# Fitting a minibinder to a Paenibacillus QacR-type protein

The surface covered by this minibinder was mostly helical, with a band of nonpolar side chains bordered by polar and charged groups and short loops. It belongs to a transcription regulator QacR C-terminal domain-containing protein from an unclassified Paenibacillus. All structures and outcomes here were computed, and none was measured in an assay.

Target sequence: MYLIKLNNEEWMEAWMAKEAAYVTTREKLFALADHYVDDMNNPLTHAVNEFMSSQVVTEDMLNDMLEVTRLPYKAYEQLIIRGMERGELKKDSSSDIMYVLNGLINGMSTLYFEKDLEEIRRLYKKGIEILLTGIEAPTE

Starting binder, 93 residues: HPGDTEEERERKRRFGEFLFHRAQQALFRALFIYDQTGDLDQFERNLEELLRAIRRILDDPELISDPEVRERMERLFNMIRQLLEIVRRRKAQ

Computed backbone of the complex, before any changes:
Amino acid sequence: MYLIKLNNEEWMEAWMAKEAAYVTTREKLFALADHYVDDMNNPLTHAVNEFMSSQVVTEDMLNDMLEVTRLPYKAYEQLIIRGMERGELKKDSSSDIMYVLNGLINGMSTLYFEKDLEEIRRLYKKGIEILLTGIEAPTE
Amino acid sequence: HPGDTEEERERKRRFGEFLFHRAQQALFRALFIYDQTGDLDQFERNLEELLRAIRRILDDPELISDPEVRERMERLFNMIRQLLEIVRRRKAQ
Repeated sequence: MYLIKLNNEEWMEAWMAKEAAYVTTREKLFALADHYVDDMNNPLTHAVNEFMSSQVVTEDMLNDMLEVTRLPYKAYEQLIIRGMERGELKKDSSSDIMYVLNGLINGMSTLYFEKDLEEIRRLYKKGIEILLTGIEAPTE
Repeated sequence: HPGDTEEERERKRRFGEFLFHRAQQALFRALFIYDQTGDLDQFERNLEELLRAIRRILDDPELISDPEVRERMERLFNMIRQLLEIVRRRKAQ
């Protein structure tokens, strides 16, 4: 139970450390996509794997699973909001963009049954580029 | 399946893994909706629908034939059933 929560916090800390290495929102979005591809066992998958090792489901486990559900949205929302504040992204509904980005990342994870990892990585990057074409503010 | 080639066994494993992935996505979707709305009745309904969907998948040996993938799906089913029990207890309070 605490292991699920601890593992998810470690995933988020690893992401935040990677994110800090980049300057622009564009770079951070590509790094986020790489983070998901590099670890096909995202925090939600890790939580389920730990849970399936358990013989008992408890109220605390439900609460931990709800917290894990928030982690991807926290990461996306922070990136989008900061990108808009810095003028890198067009002003728009950060919630709508967060929702679209989440849908893109989760939908593309289904490719693993028909593509190898390098092809999945290429398609994730292409998806991020298409998104950026629609949300990036004009240069200058 | 004893008549399958290695390539056929791998395709069946990957399809089973795809089905497992989709079931996980549905569970996390239900959790997200509940986290956003607090609607316990809707959460119960979503978990019930998911259990029915997983049951249909498990009842069809052509959908998940790889024993390891089948065991993972069965564990996911049992986990969701236990979550549903927690939800029902909360509603009874």

Binder positions 17–35 lay in helix 1, position 43 in helix 2 and positions 72–90 in helix 3. Each candidate was built from, and compared with, the reference: the best design so far. Edits always name binder residues, and their contact partners are the target's.

## 1. F20D+L27Y+L31W

Binder F20 lay against target M52, and L31 against M65 and L66, while L27 had no consistent partner. The candidate ranked far lower, without a reliable pose. A charge beside methionine and added bulk at position 31 may both have interfered.

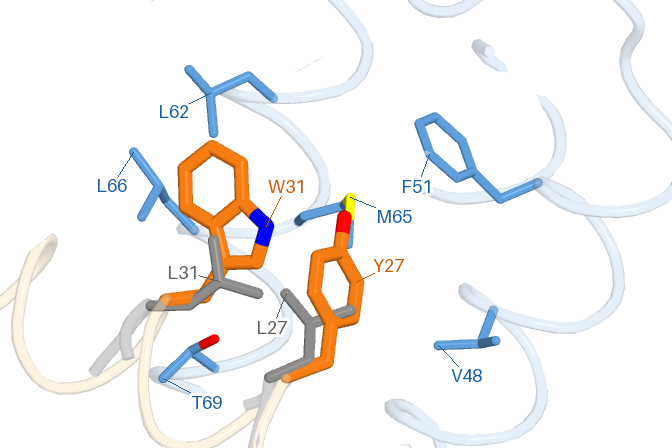
L31W and L27Y overlaid on the reference pose near target M65, L66 and T69, with old side chains gray, new ones orange and target residues blue. Here and below, any dashes link polar atoms that lie close in one sampled model; only those that persist from model to model count as bonds in the text.

## 2. E17Y+Q24L

E17 grazed target Y112, and Q24 rested on V48. This pair was computed to be unfavorable. Its placement was uncertain, so no contact explained why two less polar side chains fared worse.

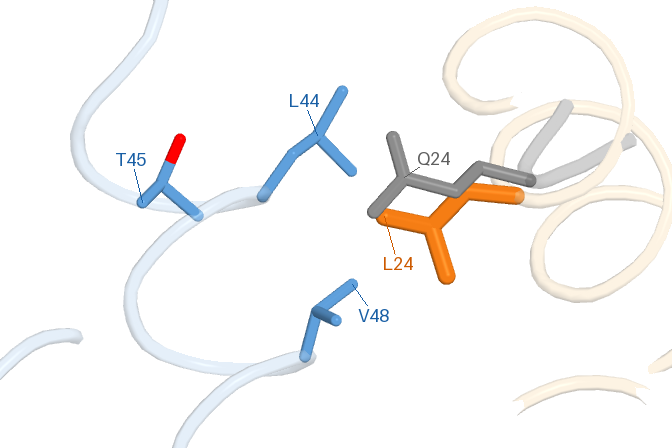
Q24L beside target L44, T45 and V48.

## 3. F32Y+R72K+Q82F

F32 nestled against target T69, Y73 and Y99, and R72 brushed N49 and M52. Q82 touched V57 and hydrogen-bonded to its backbone.

The candidate ranked lower. Y32 lost T69, K72 had no consistent partner, and binder F20 left M52. F82 still touched V57, but phenylalanine cannot make a side-chain hydrogen bond, a plausible cost.

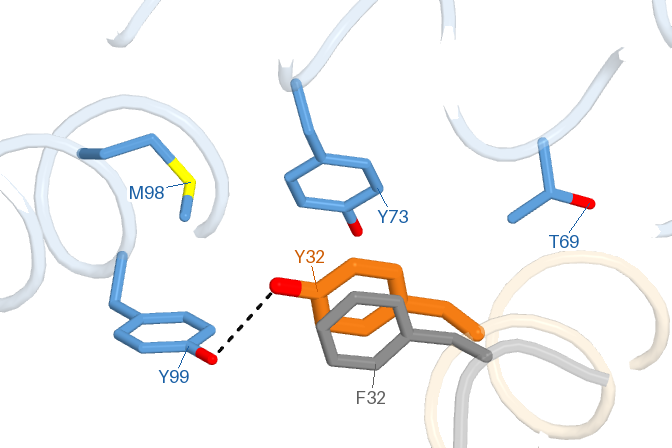
F32Y among target T69, Y73 and Y99.

## 4. F28Y+F43R+R72M

F28 covered target L44 and V48, F43 met L62, and R72 lay at the fringe. These edits were computed to be strongly unfavorable, and no trustworthy pose emerged. Arginine probably suited the nonpolar L62 poorly.

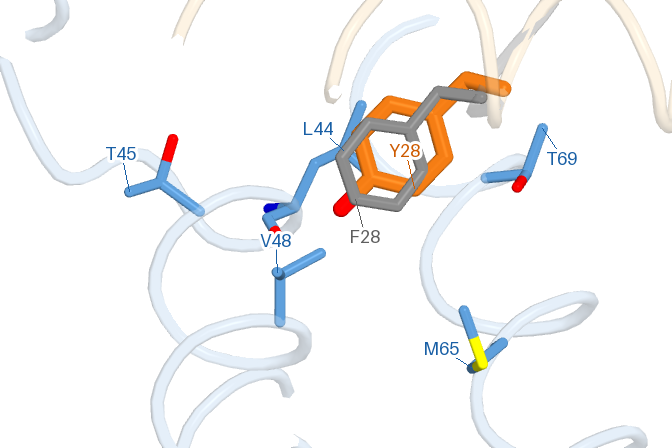
F28Y overlaid on the reference pose near target L44, V48 and M65.

## 5. F18W+Y34V+I86R

F18 contacted target T110 and F113, Y34 leaned on L66, and I86 lay along V57, T58 and E59. The result ranked far lower and could not be placed reliably. Arginine can pair with glutamate, but any such gain may have been outweighed by disturbed packing.

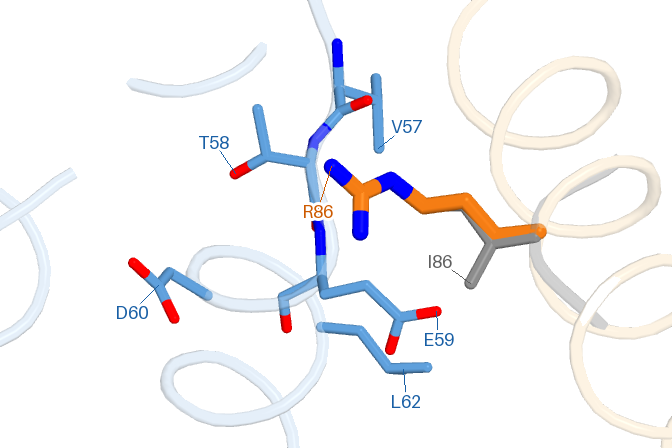
I86R overlaid on the reference pose near target V57, T58 and E59.

## 6. H21Q+Q25V+R90Y

H21 touched target T110 and hydrogen-bonded to S109. Q25 bonded to S109 and the N106 backbone, while R90 formed a salt bridge with E59.

This candidate ranked much lower, with no dependable pose. Altering several polar partnerships together may have left too little to orient the binder.

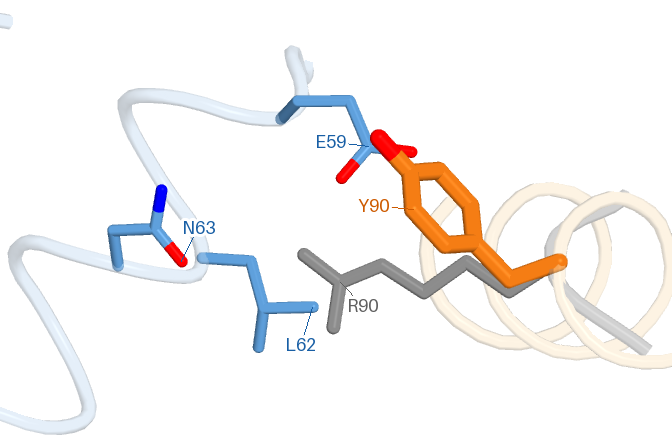
R90Y overlaid on the reference pose near target E59, L62 and N63.

## 7. F32Y+D35S+I86R

F32 sat by target T69, Y73 and Y99, D35 made a salt bridge with R70, and I86 followed V57 through E59. The combination was computed to be highly unfavorable, its pose unresolved. Short, neutral serine could not replace the charge pair, one possible reason.

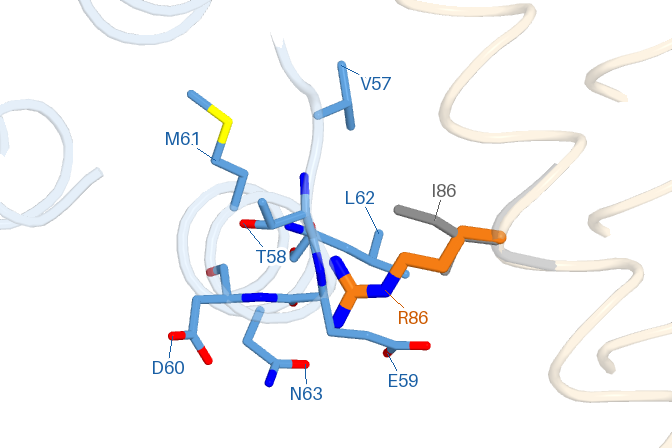
I86R overlaid on the reference pose beside target V57, E59 and L62.

## 8. Y34V+R90E

Y34 rested on target L66, and R90 paired with E59. The candidate fell far lower in rank and lacked a credible pose. Glutamate would be expected to repel E59, and valine may have been too short to reach L66.

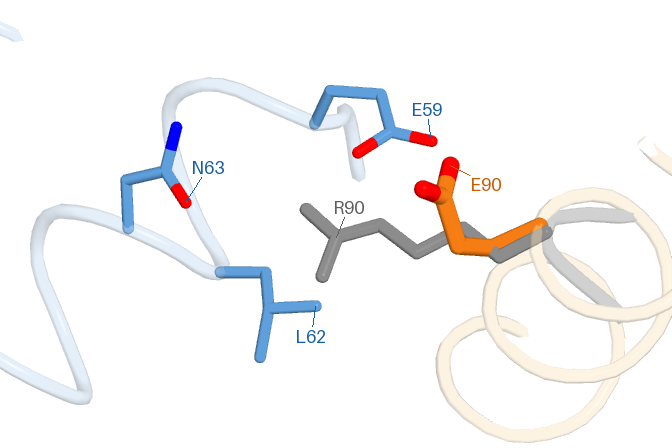
R90E overlaid on the reference pose near target E59 and N63.

## 9. L31A+F43R+Q82L

L31 met target M65 and L66, F43 met L62, and Q82 bonded to the V57 backbone. Together the edits were computed to be very unfavorable. No pose was reliable, but losing both nonpolar packing and a hydrogen-bonding group was a likely cause.

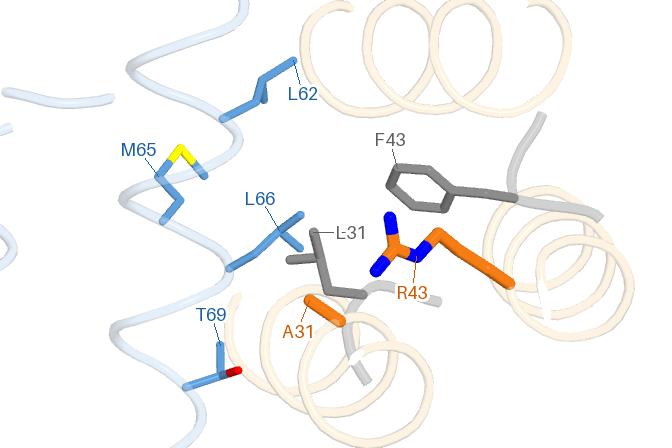
L31A and F43R near target L62, M65 and L66.

## 10. Q24K+F32Y+I86L

Q24 touched target V48, F32 touched T69, Y73 and Y99, and I86 touched V57, T58 and E59. This candidate ranked higher and became the reference.

Y32 kept the same partners, K24 only grazed N49, and L86 held T58 and E59. Binder E17 gained target F113, while F20 and R75 lost M52 and M79 lost F51. These contacts did not explain the gain. F32Y had also appeared in candidates 3 and 7, so its companions evidently mattered.

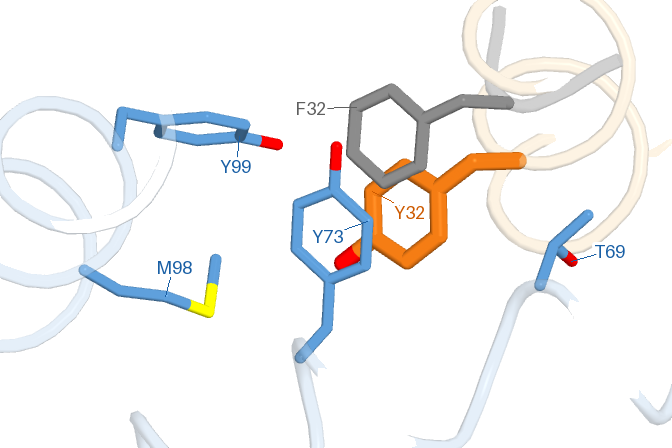
F32Y with target T69, Y73, M98 and Y99.

## 11. K24D+L31S+F43M

K24 skimmed target N49, L31 lay on M65 and L66, and F43 on L62. The candidate ranked far below the reference, with no convincing placement. Small, polar serine probably left the nonpolar patch poorly covered.

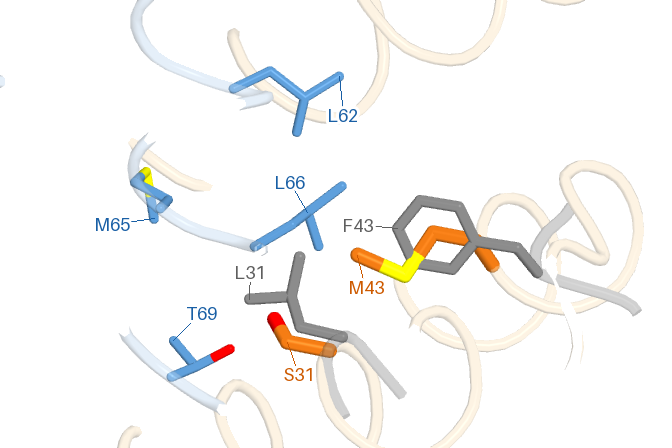
L31S and F43M near target L62, M65 and L66.

## 12. Y32W+L76F+Q82N

Y32 lay among target T69, Y73 and Y99, L76 brushed S53, and Q82 bonded to the V57 backbone. The edits were computed to be favorable, and all were carried forward.

W32 kept its neighbors and added a hydrogen bond to Y99. F76 reached V48 and M52, and N82 bonded to the Q55 backbone while still touching V57. Binder F20, K24 and F28 gained target M52, V48 and L44 respectively, although R75 lost S53 and M79 lost M52. The larger rings may have filled the surface better, but no edit was tested alone.

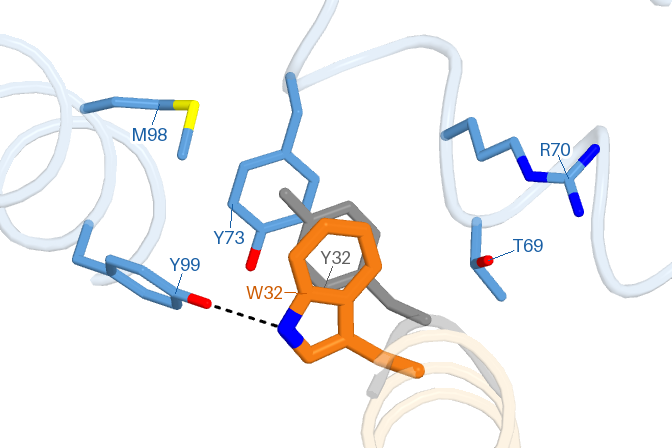
Y32W among target T69, R70, Y73 and Y99.

## 13. H21I+F43W

H21 hydrogen-bonded to target S109 and touched F113, while F43 contacted L62. This pair ranked much lower.

I21 kept F113 but could not bond to S109, and W43 scarcely reached L62. Binder K24 also lost V48, and W32 lost its bond to Y99. Greater bulk or hydrophobicity apparently did not compensate for specific contacts.

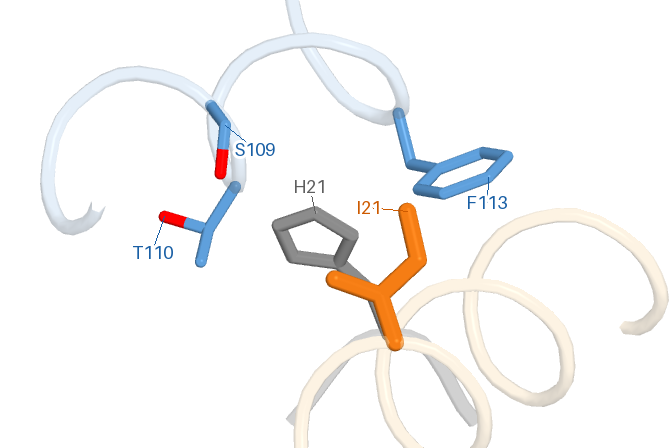
H21I beside target S109, T110 and F113.

## 14. F20Y+D35Q+F76I

F20 touched target M52, D35 paired with R70, and F76 covered V48 and M52. The set was computed to be strongly unfavorable and gave no dependable pose. Neutralizing position 35 and altering both rings beside M52 could each have contributed.

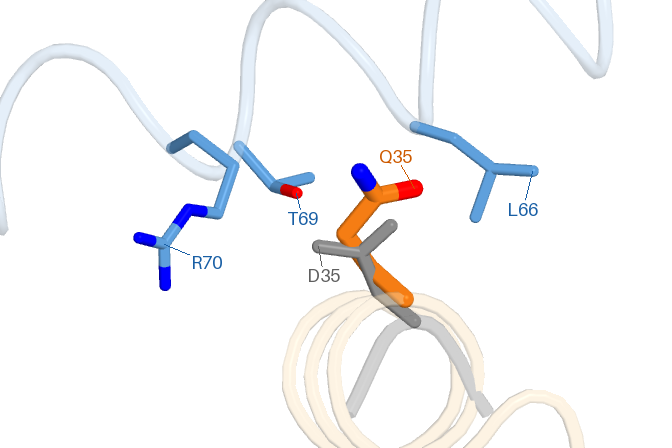
D35Q near target L66, T69 and R70.

## 15. Y34V+D35W+R72F

Y34 leaned on target L66, D35 formed its salt bridge with R70, and R72 grazed M52. The candidate ranked far lower, its placement uncertain. The added rings presumably could not make up for the lost charge and shortened position 34.

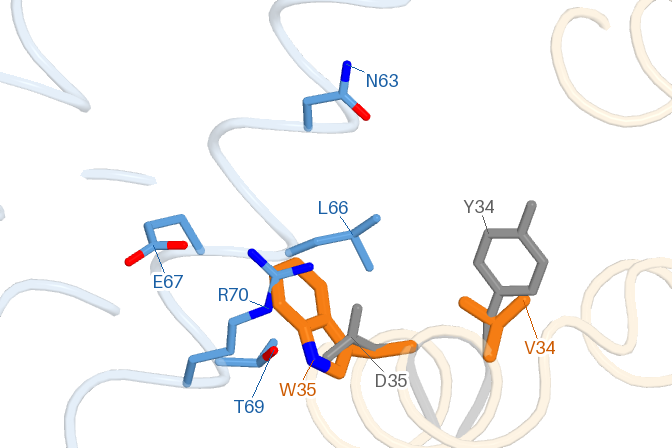
D35W and Y34V overlaid on the reference pose near target L66 and R70.

## 16. Q25L+F28E

Q25 hydrogen-bonded to target S109 and the N106 backbone. F28 now spanned L44, V48, M65, V68 and T69. The pair ranked higher and became the reference.

L25 rested on N106, while E28 hydrogen-bonded to N42 and N106 and kept L44. Binder H21, K24 and L31 gained packing against target S109, T45 and L44 respectively. Glutamate may have taken over the polar role near N106, with L31 helping to cover L44, though the two edits were never separated.

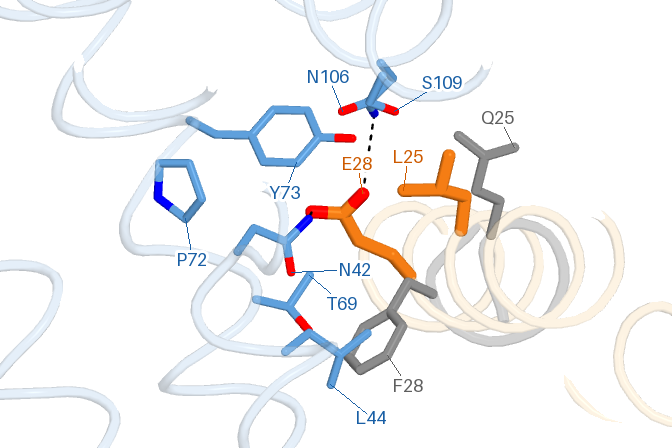
F28E and Q25L near target N42, L44, N106 and S109.

## 17. E17M+F18L+N82Q

E17 had no consistent partner, F18 touched target T110 and F113, and N82 bonded to the Q55 backbone. These edits were computed to be very unfavorable.

M17 gained F113, L18 kept the same partners, and Q82 bonded to the V57 backbone instead. Binder R72 gained a salt bridge with target E50, but F20 lost M52 and K24 lost T45 and V48. Helix 1 may have sat less snugly, although the contacts only partly explained so large a drop.

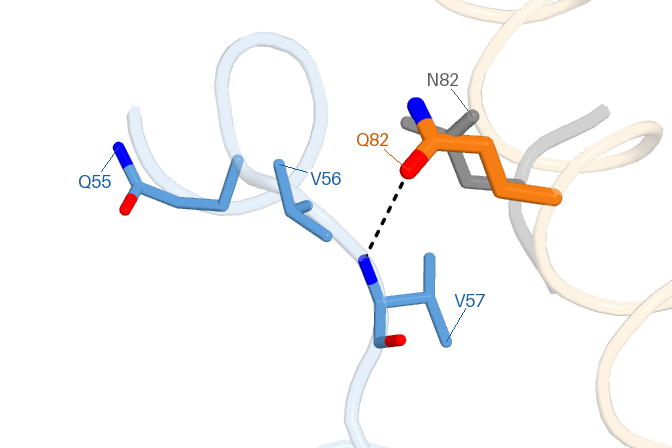
N82Q beside target Q55, V56 and V57.

## What the predictions favor

Candidate 16 was the best design overall, ranking far higher than the start with a confidently predicted interface. It carried Q24K+Q25L+F28E+F32W+L76F+Q82N+I86L.

Final binder: HPGDTEEERERKRRFGEFLFHRAKLALERALWIYDQTGDLDQFERNLEELLRAIRRILDDPELISDPEVRERMERFFNMIRNLLELVRRRKAQ

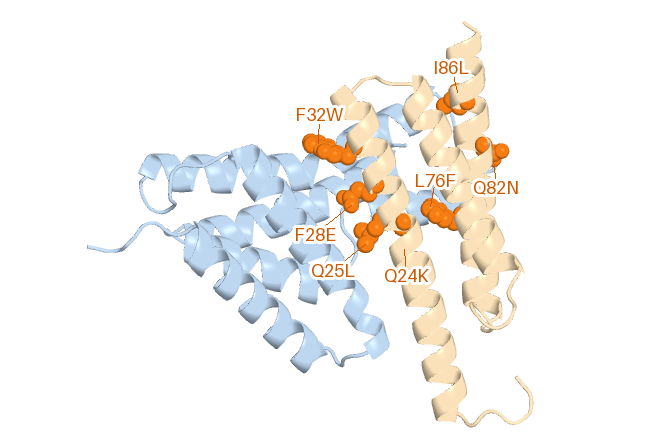
The final complex, with the target pale blue, the binder pale orange and side chains that differ from the start as orange spheres.

The predictions favored nonpolar cover along the target's helices: binder L31 on L44, M65 and L66, Y34 on L66, F43 on L62, and F18 on T110 and F113. They also favored rings at binder positions 20 and 76 over M52, and tryptophan at 32 beside Y73 and Y99. Binder M79 covered target F51 and M65, while L83 and L86 covered V57.

The favored polar groups each had a matching partner: binder H21 with target S109, E28 with N42 and N106, N82 with the Q55 backbone, D35 with R70, and R90 with E59. Lysine at 24 and leucine at 25 completed the helix 1 face.

Because edits always came in groups, the cautions apply to combinations. The predictions disfavored candidates that removed either salt bridge, replaced H21, shortened Y34, put arginine at 86, or changed the size or polarity of L31 or F43.